# Side-chain substitutions in a minibinder against a RecJ OB domain-containing protein

The target was a RecJ OB domain-containing protein from unclassified Alphaproteobacteria, and the sequence used may represent a single domain of it. Its binding site consisted largely of loops and an adjoining helix, offering both nonpolar side chains and exposed backbone groups.

Target sequence: MADLELDVAVSAAGATLAFCEEIERAGPYGAGNAEPLLVVPDARVVFADPVGGNHVRLRLEGGDGERLDAIAFRSADMPLGQALLAARGKRIHAAGRLRADEWQGQKRVQLQLEDAASADV

Starting minibinder, 80 residues: REGSARNFLLVMGSRFDSDFTVRRRGRTYSKREVEAAPPDEFLDVVELISERNGERETWTFTFDEDGLVDDARFERRPAR

Folding the sequences together gives this model.
């Protein structure tokens, strides 16, 4: 596993709005400056629900006990979304990009999930 | 787990067109020196430094004992 290439492995505690803001300051992203893909390893899926007709919203709990909200856009009818819905209560390695989300006037961080793999081994 | 921070630095550094350096506890490492370092060399506070478009870019990462990033700062300055 030492040969496995990881983009950015972070703890759930480290996947913060502050980190998201630092990532934004390192932009703009494009050719020659790709946005980091974050991996939160060994996270338990606290819940996963379809929202907005085709998205999957979920909450992850890291090995450190910290919680991280995530969303997989337009995936509810796709293999990724189906796998996430089936992973309730299980552990995954979650890969995505951090985004600030505003809800009821409050900014909070959300992981925009692009990939997930089972961590139950 | 072991080597996660070292691998992280190599992955982040490889995203630049130019070479990068790493600084930790006052010591500067080239990419090759990072590759050759012990897996646990880069715990606690580490700086990743590169240049892009005439600007000096510095990430300051804090790695926990499992090698996962739990804090990060970014700074961009003219590389004059």
């Amino acid at each position: 596993m030492a040969d496995l290439e990881l983009d950015v492995a972070v703890s759930a505690a480290g996947a913060t709005l502050a980190f998201c803001e630092e990532i934004e300051r390192a932009g703009p992203y494009g050719a020659g400056n790709a946005e980091p893909l974050l991996v939160v390893p060994d996270a338990r899926v606290v819940f996963a629900d379809p929202v907005g007709g085709n998205h999957v919203r979920l909450r992850l709990e890291g090995g450190d006990g910290e919680r991280l909200d995530a969303i997989a856009f337009r995936s509810a009818d796709m293999p990724l979304g189906q796998a996430l819905l089936a992973a309730r209560g299980k552990r995954i390695h979650a890969a995505g990009r951090l985004r600030a989300d505003e809800w009821q006037g409050q900014k909070r961080v959300q992981l925009q999930l692009e990939d997930a793999a089972s961590a139950d081994v | 787990r072991e080597g996660s921070a070292r691998n992280f630095l190599l992955v982040m550094g490889s995203r630049f067109d130019s070479d990068f350096t790493v600084r930790r506890r006052g010591r500067t490492y080239s990419k090759r020196e990072v590759e050759a370092a012990p897996p646990d060399e880069f715990l606690d506070v580490v700086e990743l430094i590169s240049e892009r478009n005439g600007e000096r870019e510095t990430w300051t990462f804090t790695f926990d004992e499992d090698g996962l990033v739990d804090d990060a700062r970014f700074e961009r300055r003219p590389a004059r």

All structures and binding outcomes described here were predicted by computation, and none was measured in an assay.

In the starting model, much of the contact came from the binder's fifth strand, which ran from target A9 and S11 to the helix bearing target F19, E22, R25 and A26. Binder W59, on the fourth strand, also rested on that helix, while the binder's first helix lay against target loop residues L6, V8, A34 and P36. Each new design was made from, and compared with, the best one so far, called the working design.

## 1. I49V+S50V

Predicted binding strength for I49V+S50V was level with that of the starting design. Both positions lay on the binder's third strand, and neither made a lasting contact with the target before or after. Elsewhere, binder R52 lost its hydrogen bond to target N33 and binder R76 its packing against target A26, at no apparent cost. The substitutions were not kept.

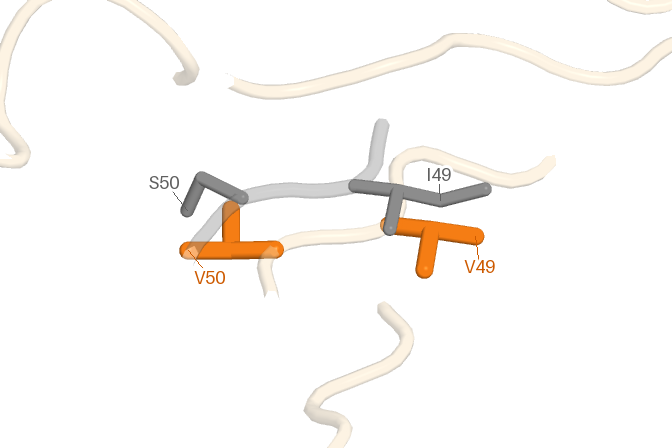
The I49V+S50V site, with old side chains in gray and new ones in orange; target residues, blue in close-ups, were too distant to draw here. Each close-up shows one of several predicted models, with close polar atoms joined by dashes; a bond that most other predictions lack is treated as absent in the text.

## 2. N7L+R15Y

After N7L+R15Y, the binder was predicted to bind more loosely. In its first helix, N7 had lacked a stable partner, whereas R15 had hydrogen-bonded to the backbone of target A34 and leaned on P36. The variant could not be placed reliably on the target. Losing the arginine was a plausible cause, but the two effects could not be separated, and both substitutions were dropped.

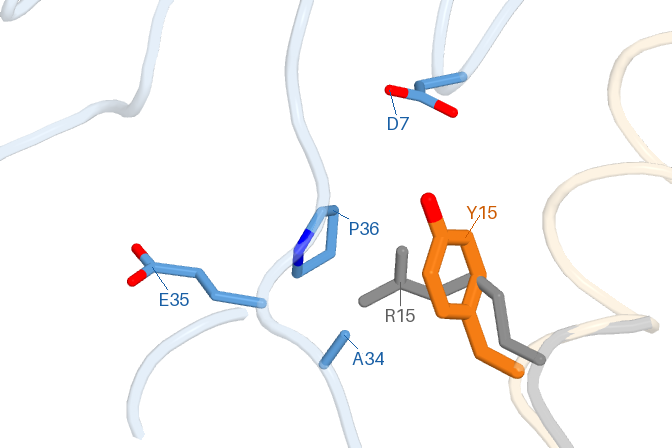
R15Y near target D7, A34, E35 and P36, with the variant superimposed on the earlier design's pose.

## 3. R73Y

Had R73Y been adopted, the target was expected to be held equally tightly. Binder R73, on the fifth strand, only grazed target E22, so there may have been little to lose. The variant's binding geometry was uncertain, however, leaving the tyrosine's contacts unknown. Arginine was retained.

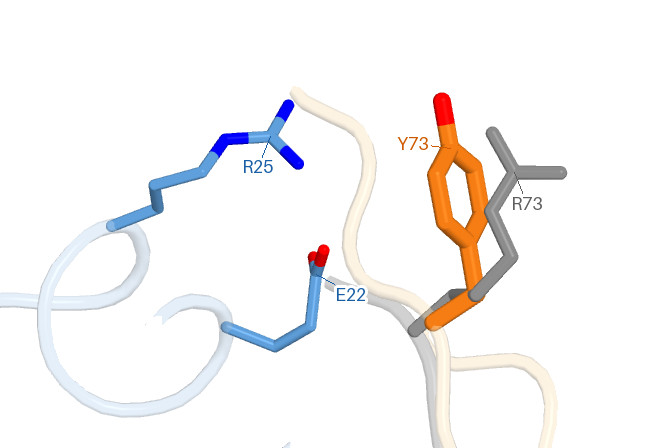
R73Y beside target E22 and R25.

## 4. F74I

Computed binding strength for F74I was lower than for the working design. Binder F74, on the fifth strand, had packed against target E22, R25 and A26 while its backbone hydrogen-bonded to E22 and R25. No dependable arrangement emerged with isoleucine. A shorter, branched side chain probably could not cover this helix surface as the flat ring had, and phenylalanine stayed.

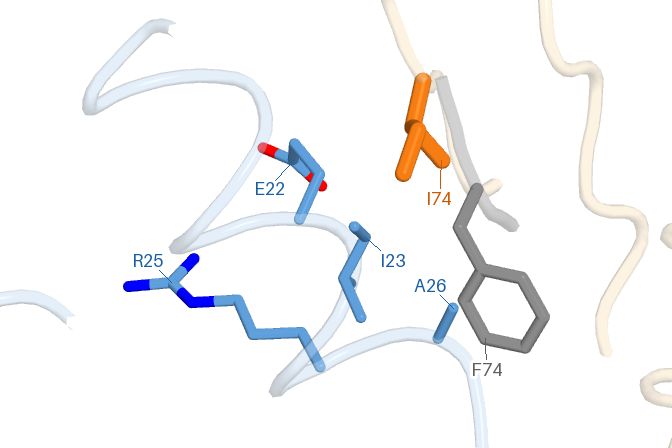
F74I with target E22, I23, R25 and A26.

## 5. V69Y

After V69Y, the binder was modelled as binding more loosely. Binder V69, also on the fifth strand, had formed backbone-to-backbone hydrogen bonds with target A9 and S11 and packed against V10. Such pairing draws two chains close together and can leave little room for a side chain. Tyrosine may have been too bulky, although no trustworthy pose was available to confirm this. It was discarded.

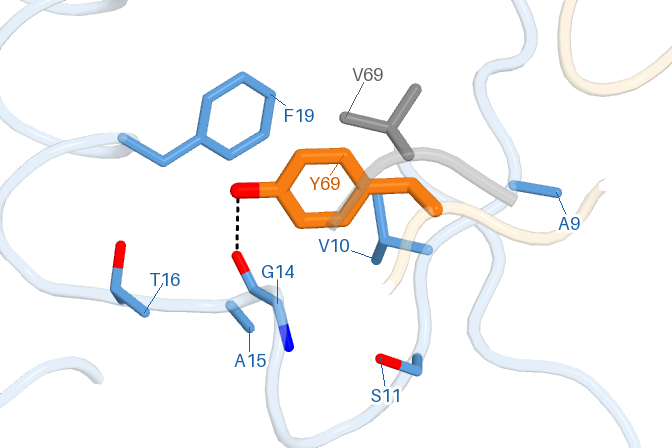
V69Y among target residues including A9, V10, S11 and F19.

## 6. V69A

With V69A adopted, the target was predicted to be held far more tightly. Alanine preserved the backbone pairing with target A9 and S11 and the packing against V10, and it added backbone hydrogen bonding to S11. Binder F16 also came to rest on target N33. Meanwhile, binder R52 lost its bond to target N33, and binder W59 and R76 stopped packing against target F19 and A26, respectively.

Valine generally favors strand structure more than alanine does, so the gain suggested that fit mattered more here: a lone methyl group may have let the backbones settle together. This variant became the working design.

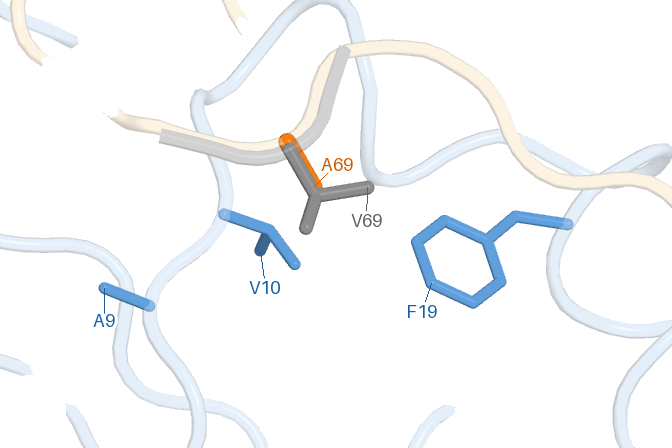
V69A with target A9, V10 and F19.

## 7. A69K+R73Y

Predicted binding strength for A69K+R73Y was far lower than for the working design. Binder A69 had paired with target A9 and S11, and binder R73 had merely brushed target E22; the variant had no well-defined placement. Because R73Y alone had made little difference in the starting design, suspicion fell on the long, charged lysine in a confined position. Neither substitution was carried forward.

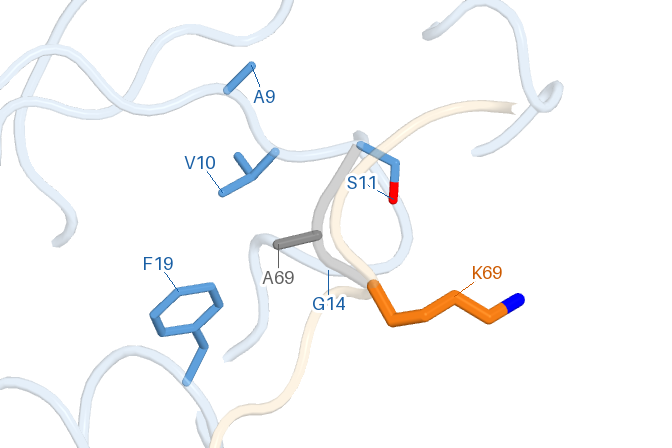
A69K near target A9, V10, S11, G14 and F19, with the variant overlaid on the earlier design's pose.

## 8. E75Q+R76W

After E75Q+R76W, the binder was expected to bind far more loosely. Near the end of its fifth strand, E75 had scarcely reached target R25, but binder R76 had hydrogen-bonded to the backbone of target R25, A26 and G27. Arginine suits the end of a helix, where carbonyl oxygens lie exposed, and tryptophan cannot reproduce its spread of hydrogen-bond donors. That loss was a reasonable explanation, though the pose was unresolved and neither substitution was tested alone. The pair was set aside.

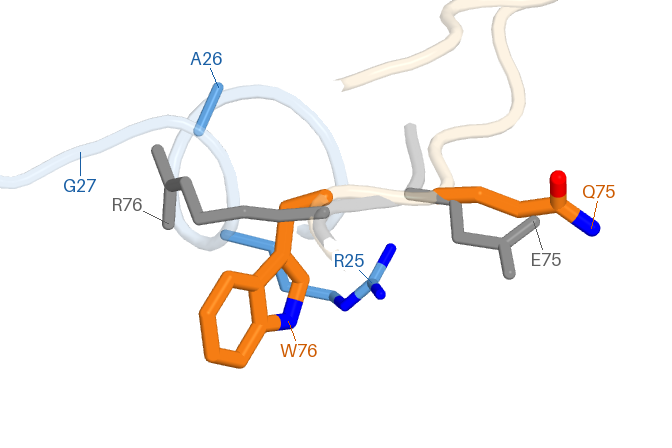
E75Q+R76W beside target R25, A26 and G27, with the variant superimposed on the earlier design's pose.

## 9. D64G

Had D64G been adopted, the predicted hold on the target would have been weaker. Binder D64, on the fourth strand, had lightly touched target S11, and glycine made no persistent contact. Binder D70 gained a hydrogen bond to target S11, while binder R15 exchanged a hydrogen bond to target N33 for packing against A34 and P36. These shifts did not explain the decline; glycine may instead have loosened the binder's own structure. Aspartate was retained.

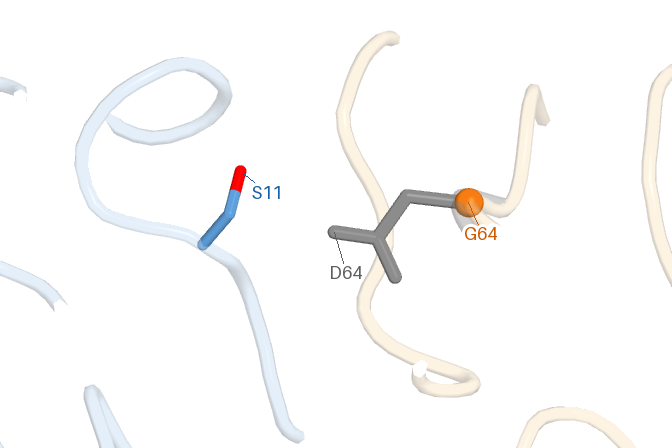
D64G near target S11.

## 10. A69L

Modelled binding strength for A69L was far lower than for the working design. Alanine had fitted against target V10 amid the backbone pairing, whereas the leucine variant found no convincing position. Since leucine is also nonpolar, the result pointed to size as the constraint. Alanine stayed.

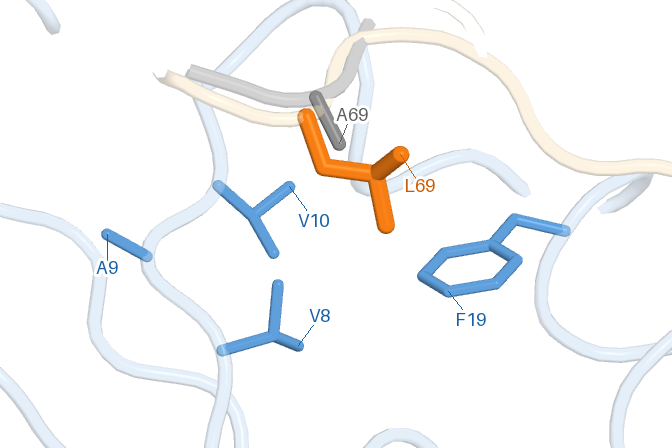
A69L with target V8, A9, V10 and F19.

## 11. F74T

After F74T, the binder was predicted to bind far more loosely. Threonine hydrogen-bonded to and packed against target E22, but gave up phenylalanine's contacts with target R25 and A26. Binder F8, F16 and W59 lost their packing against target A9, N33 and I23, respectively, and binder R76 now lay near the like charge of target R25. A new contact between binder M12 and target F19 evidently did not compensate. Together with F74I, this suggested that the broad ring helped seat the binder on the helix, and it was kept.

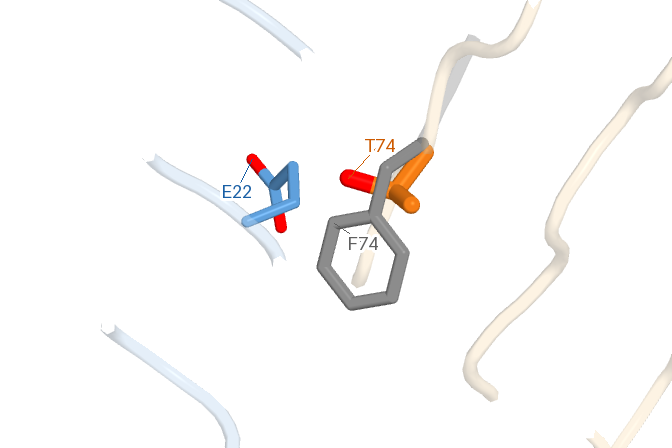
F74T beside target E22, with the old binder overlaid on the new pose.

## 12. R73V

With R73V in place, the target was expected to be held equally tightly. Valine, like arginine, made only glancing contact with target E22, and binder F16 slipped away from target N33 without evident penalty. As with R73Y, this side chain appeared to contribute little, despite lying beside the sensitive binder F74. The working design was unchanged.

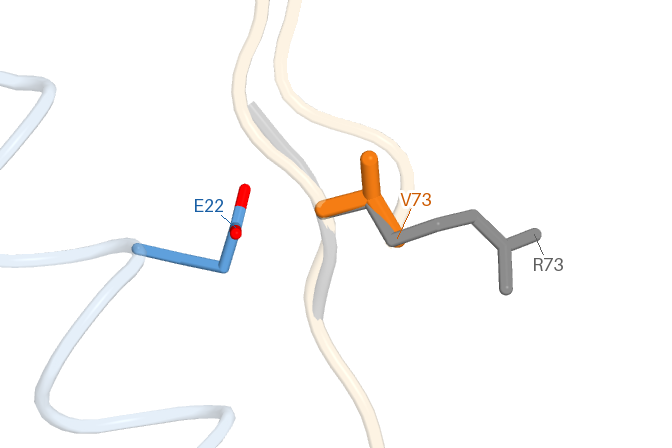
R73V near target E22.

## 13. A69N

Computed binding strength for A69N was far below that of the working design. No reliable pose showed whether the pairing with target A9 and S11 survived. Asparagine is modest in size, yet it is larger than alanine and would bring a polar amide beside nonpolar target V10. The result again fitted a cramped site, and the substitution was rejected.

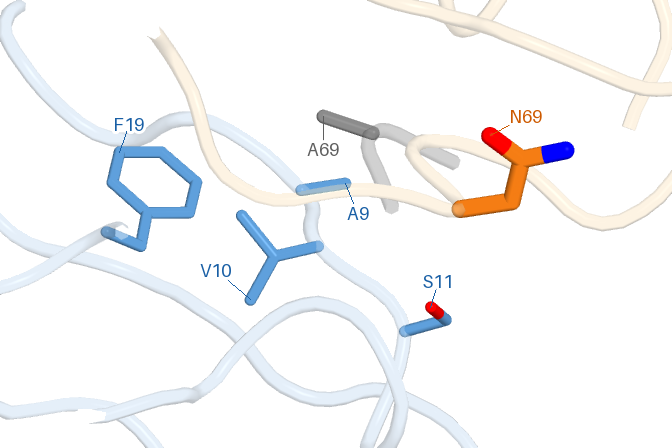
A69N near target A9, V10, S11 and F19, with the variant placed on the earlier design's pose.

## 14. A72S

After A72S, the binder was predicted to bind as before. On the fifth strand, alanine's packing against target F19 gave way to a hydrogen bond from serine to target E22. Binder M12 and W59 picked up contact with target F19, and binder W59 bonded to target E22 as the backbone of binder F74 released it. Binder F8 and F16 lost packing against target A9 and N33, respectively. Gains and losses seemed to cancel, and serine was not adopted.

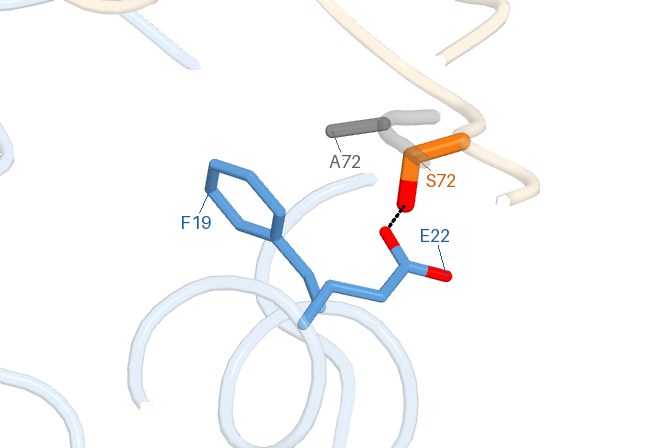
A72S with target F19 and E22.

## 15. V11S+D71G

With V11S+D71G, the target was modelled as being held more tightly. In the binder's first helix, V11 had packed against target L6 and V8, whereas serine only skimmed D7 and V8. On the fifth strand, binder D71 had lacked a regular partner, and glycine just reached target F19. Binder R1 gained a salt bridge to target D42 and binder R15 packed against target P36, while binder F16 left target N33.

Smaller side chains may have allowed the binder to reseat itself, but neither substitution could be credited separately. Both joined V69A in the working design.

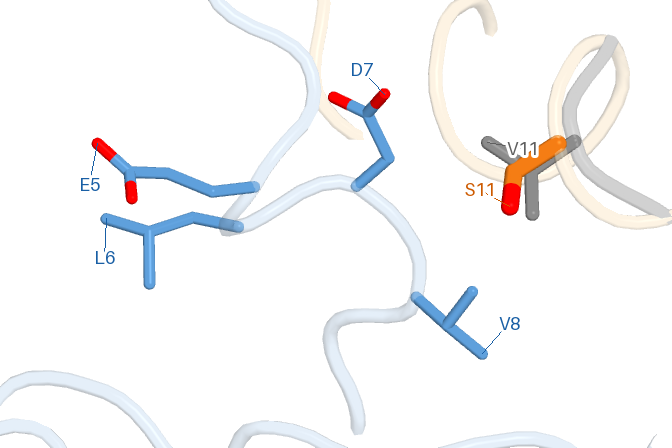
V11S beside target E5, L6, D7 and V8.

## 16. R15L

Predicted binding strength for R15L was far lower than for the working design. Leucine maintained the packing against target P36, but its hydrocarbon side chain could not replace arginine's hydrogen bond to the backbone of target A34. Nonpolar contact alone therefore seemed insufficient, a reading consistent with N7L+R15Y. Arginine remained.

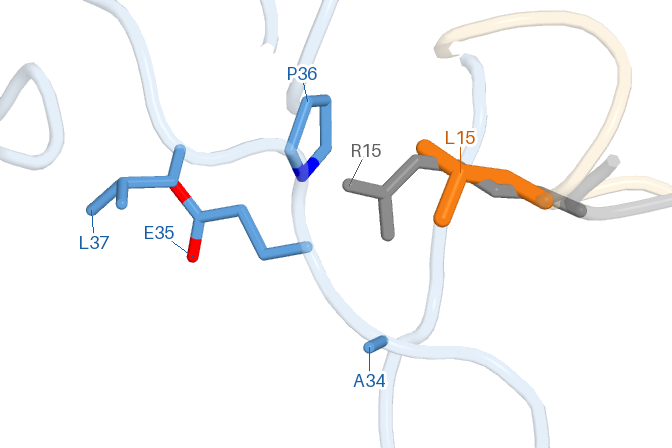
R15L with target A34, E35, P36 and L37.

## 17. G3F

After G3F, the binder was expected to bind far more tightly. Glycine, in the binder's N-terminal loop, had made no sustained contact, whereas phenylalanine lay against target A9, V39, P41 and H93. The salt bridge from binder R1 also moved from target D42 to D7. The ring probably helped by burying a largely nonpolar patch that glycine could not cover, and the substitution was kept.

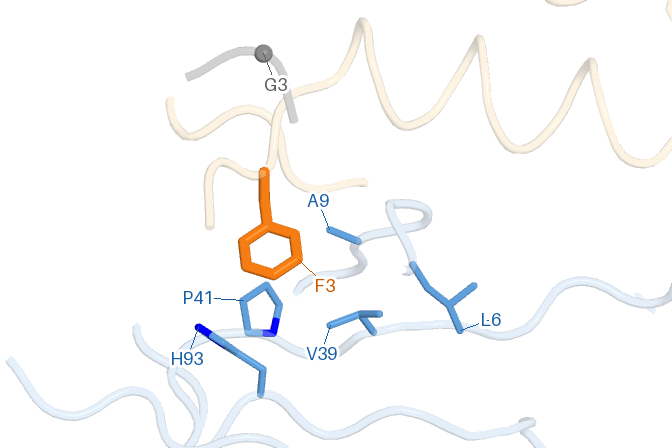
G3F among target L6, A9, V39, P41 and H93, with the old binder superimposed on the new pose.

## The resulting design and the target's preferences

The best design combined G3F+V11S+V69A+D71G. It was predicted to bind far more tightly than the starting design, and its interface was modelled with confidence.

Final sequence: REFSARNFLLSMGSRFDSDFTVRRRGRTYSKREVEAAPPDEFLDVVELISERNGERETWTFTFDEDGLADGARFERRPAR

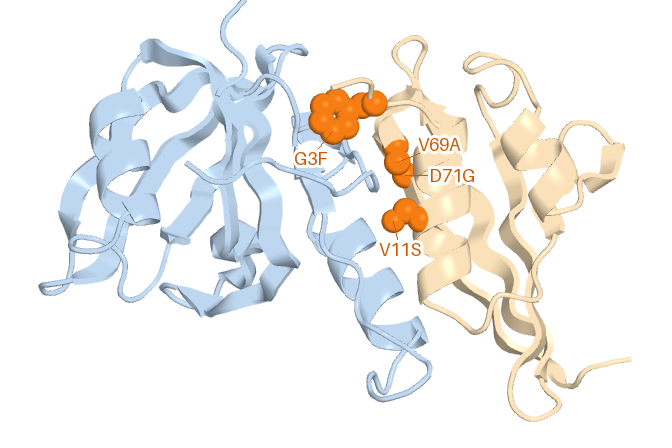
The whole final complex, with the target in pale blue, the binder in pale orange and side chains that differ from the start as orange spheres.

The predictions favored a binder strand paired with the backbone of target A9 and S11, with a small alanine at binder position 69. Every larger residue tried there fared worse. They also favored phenylalanine at binder position 3, covering the patch around target V39 and P41, and at binder position 74, against target R25 and A26. Binder F8, M12, W59, L68 and A72 supplied further nonpolar packing.

Arginine was preferred at binder position 15, beside target A34 and P36, although the final model showed packing there without the earlier hydrogen bond. On less direct evidence, it was also preferred at binder position 76, where it bonded to the backbone at the end of the target helix. Serine and glycine at binder positions 11 and 71 were favored as a pair, while positions 49, 50, 72 and 73 tolerated the substitutions tried.

The predictions argued against adding bulk at binder position 69, trading the ring at 74 for a small branched side chain, replacing the arginines at 15 and 76 with hydrophobic residues, or placing glycine at 64.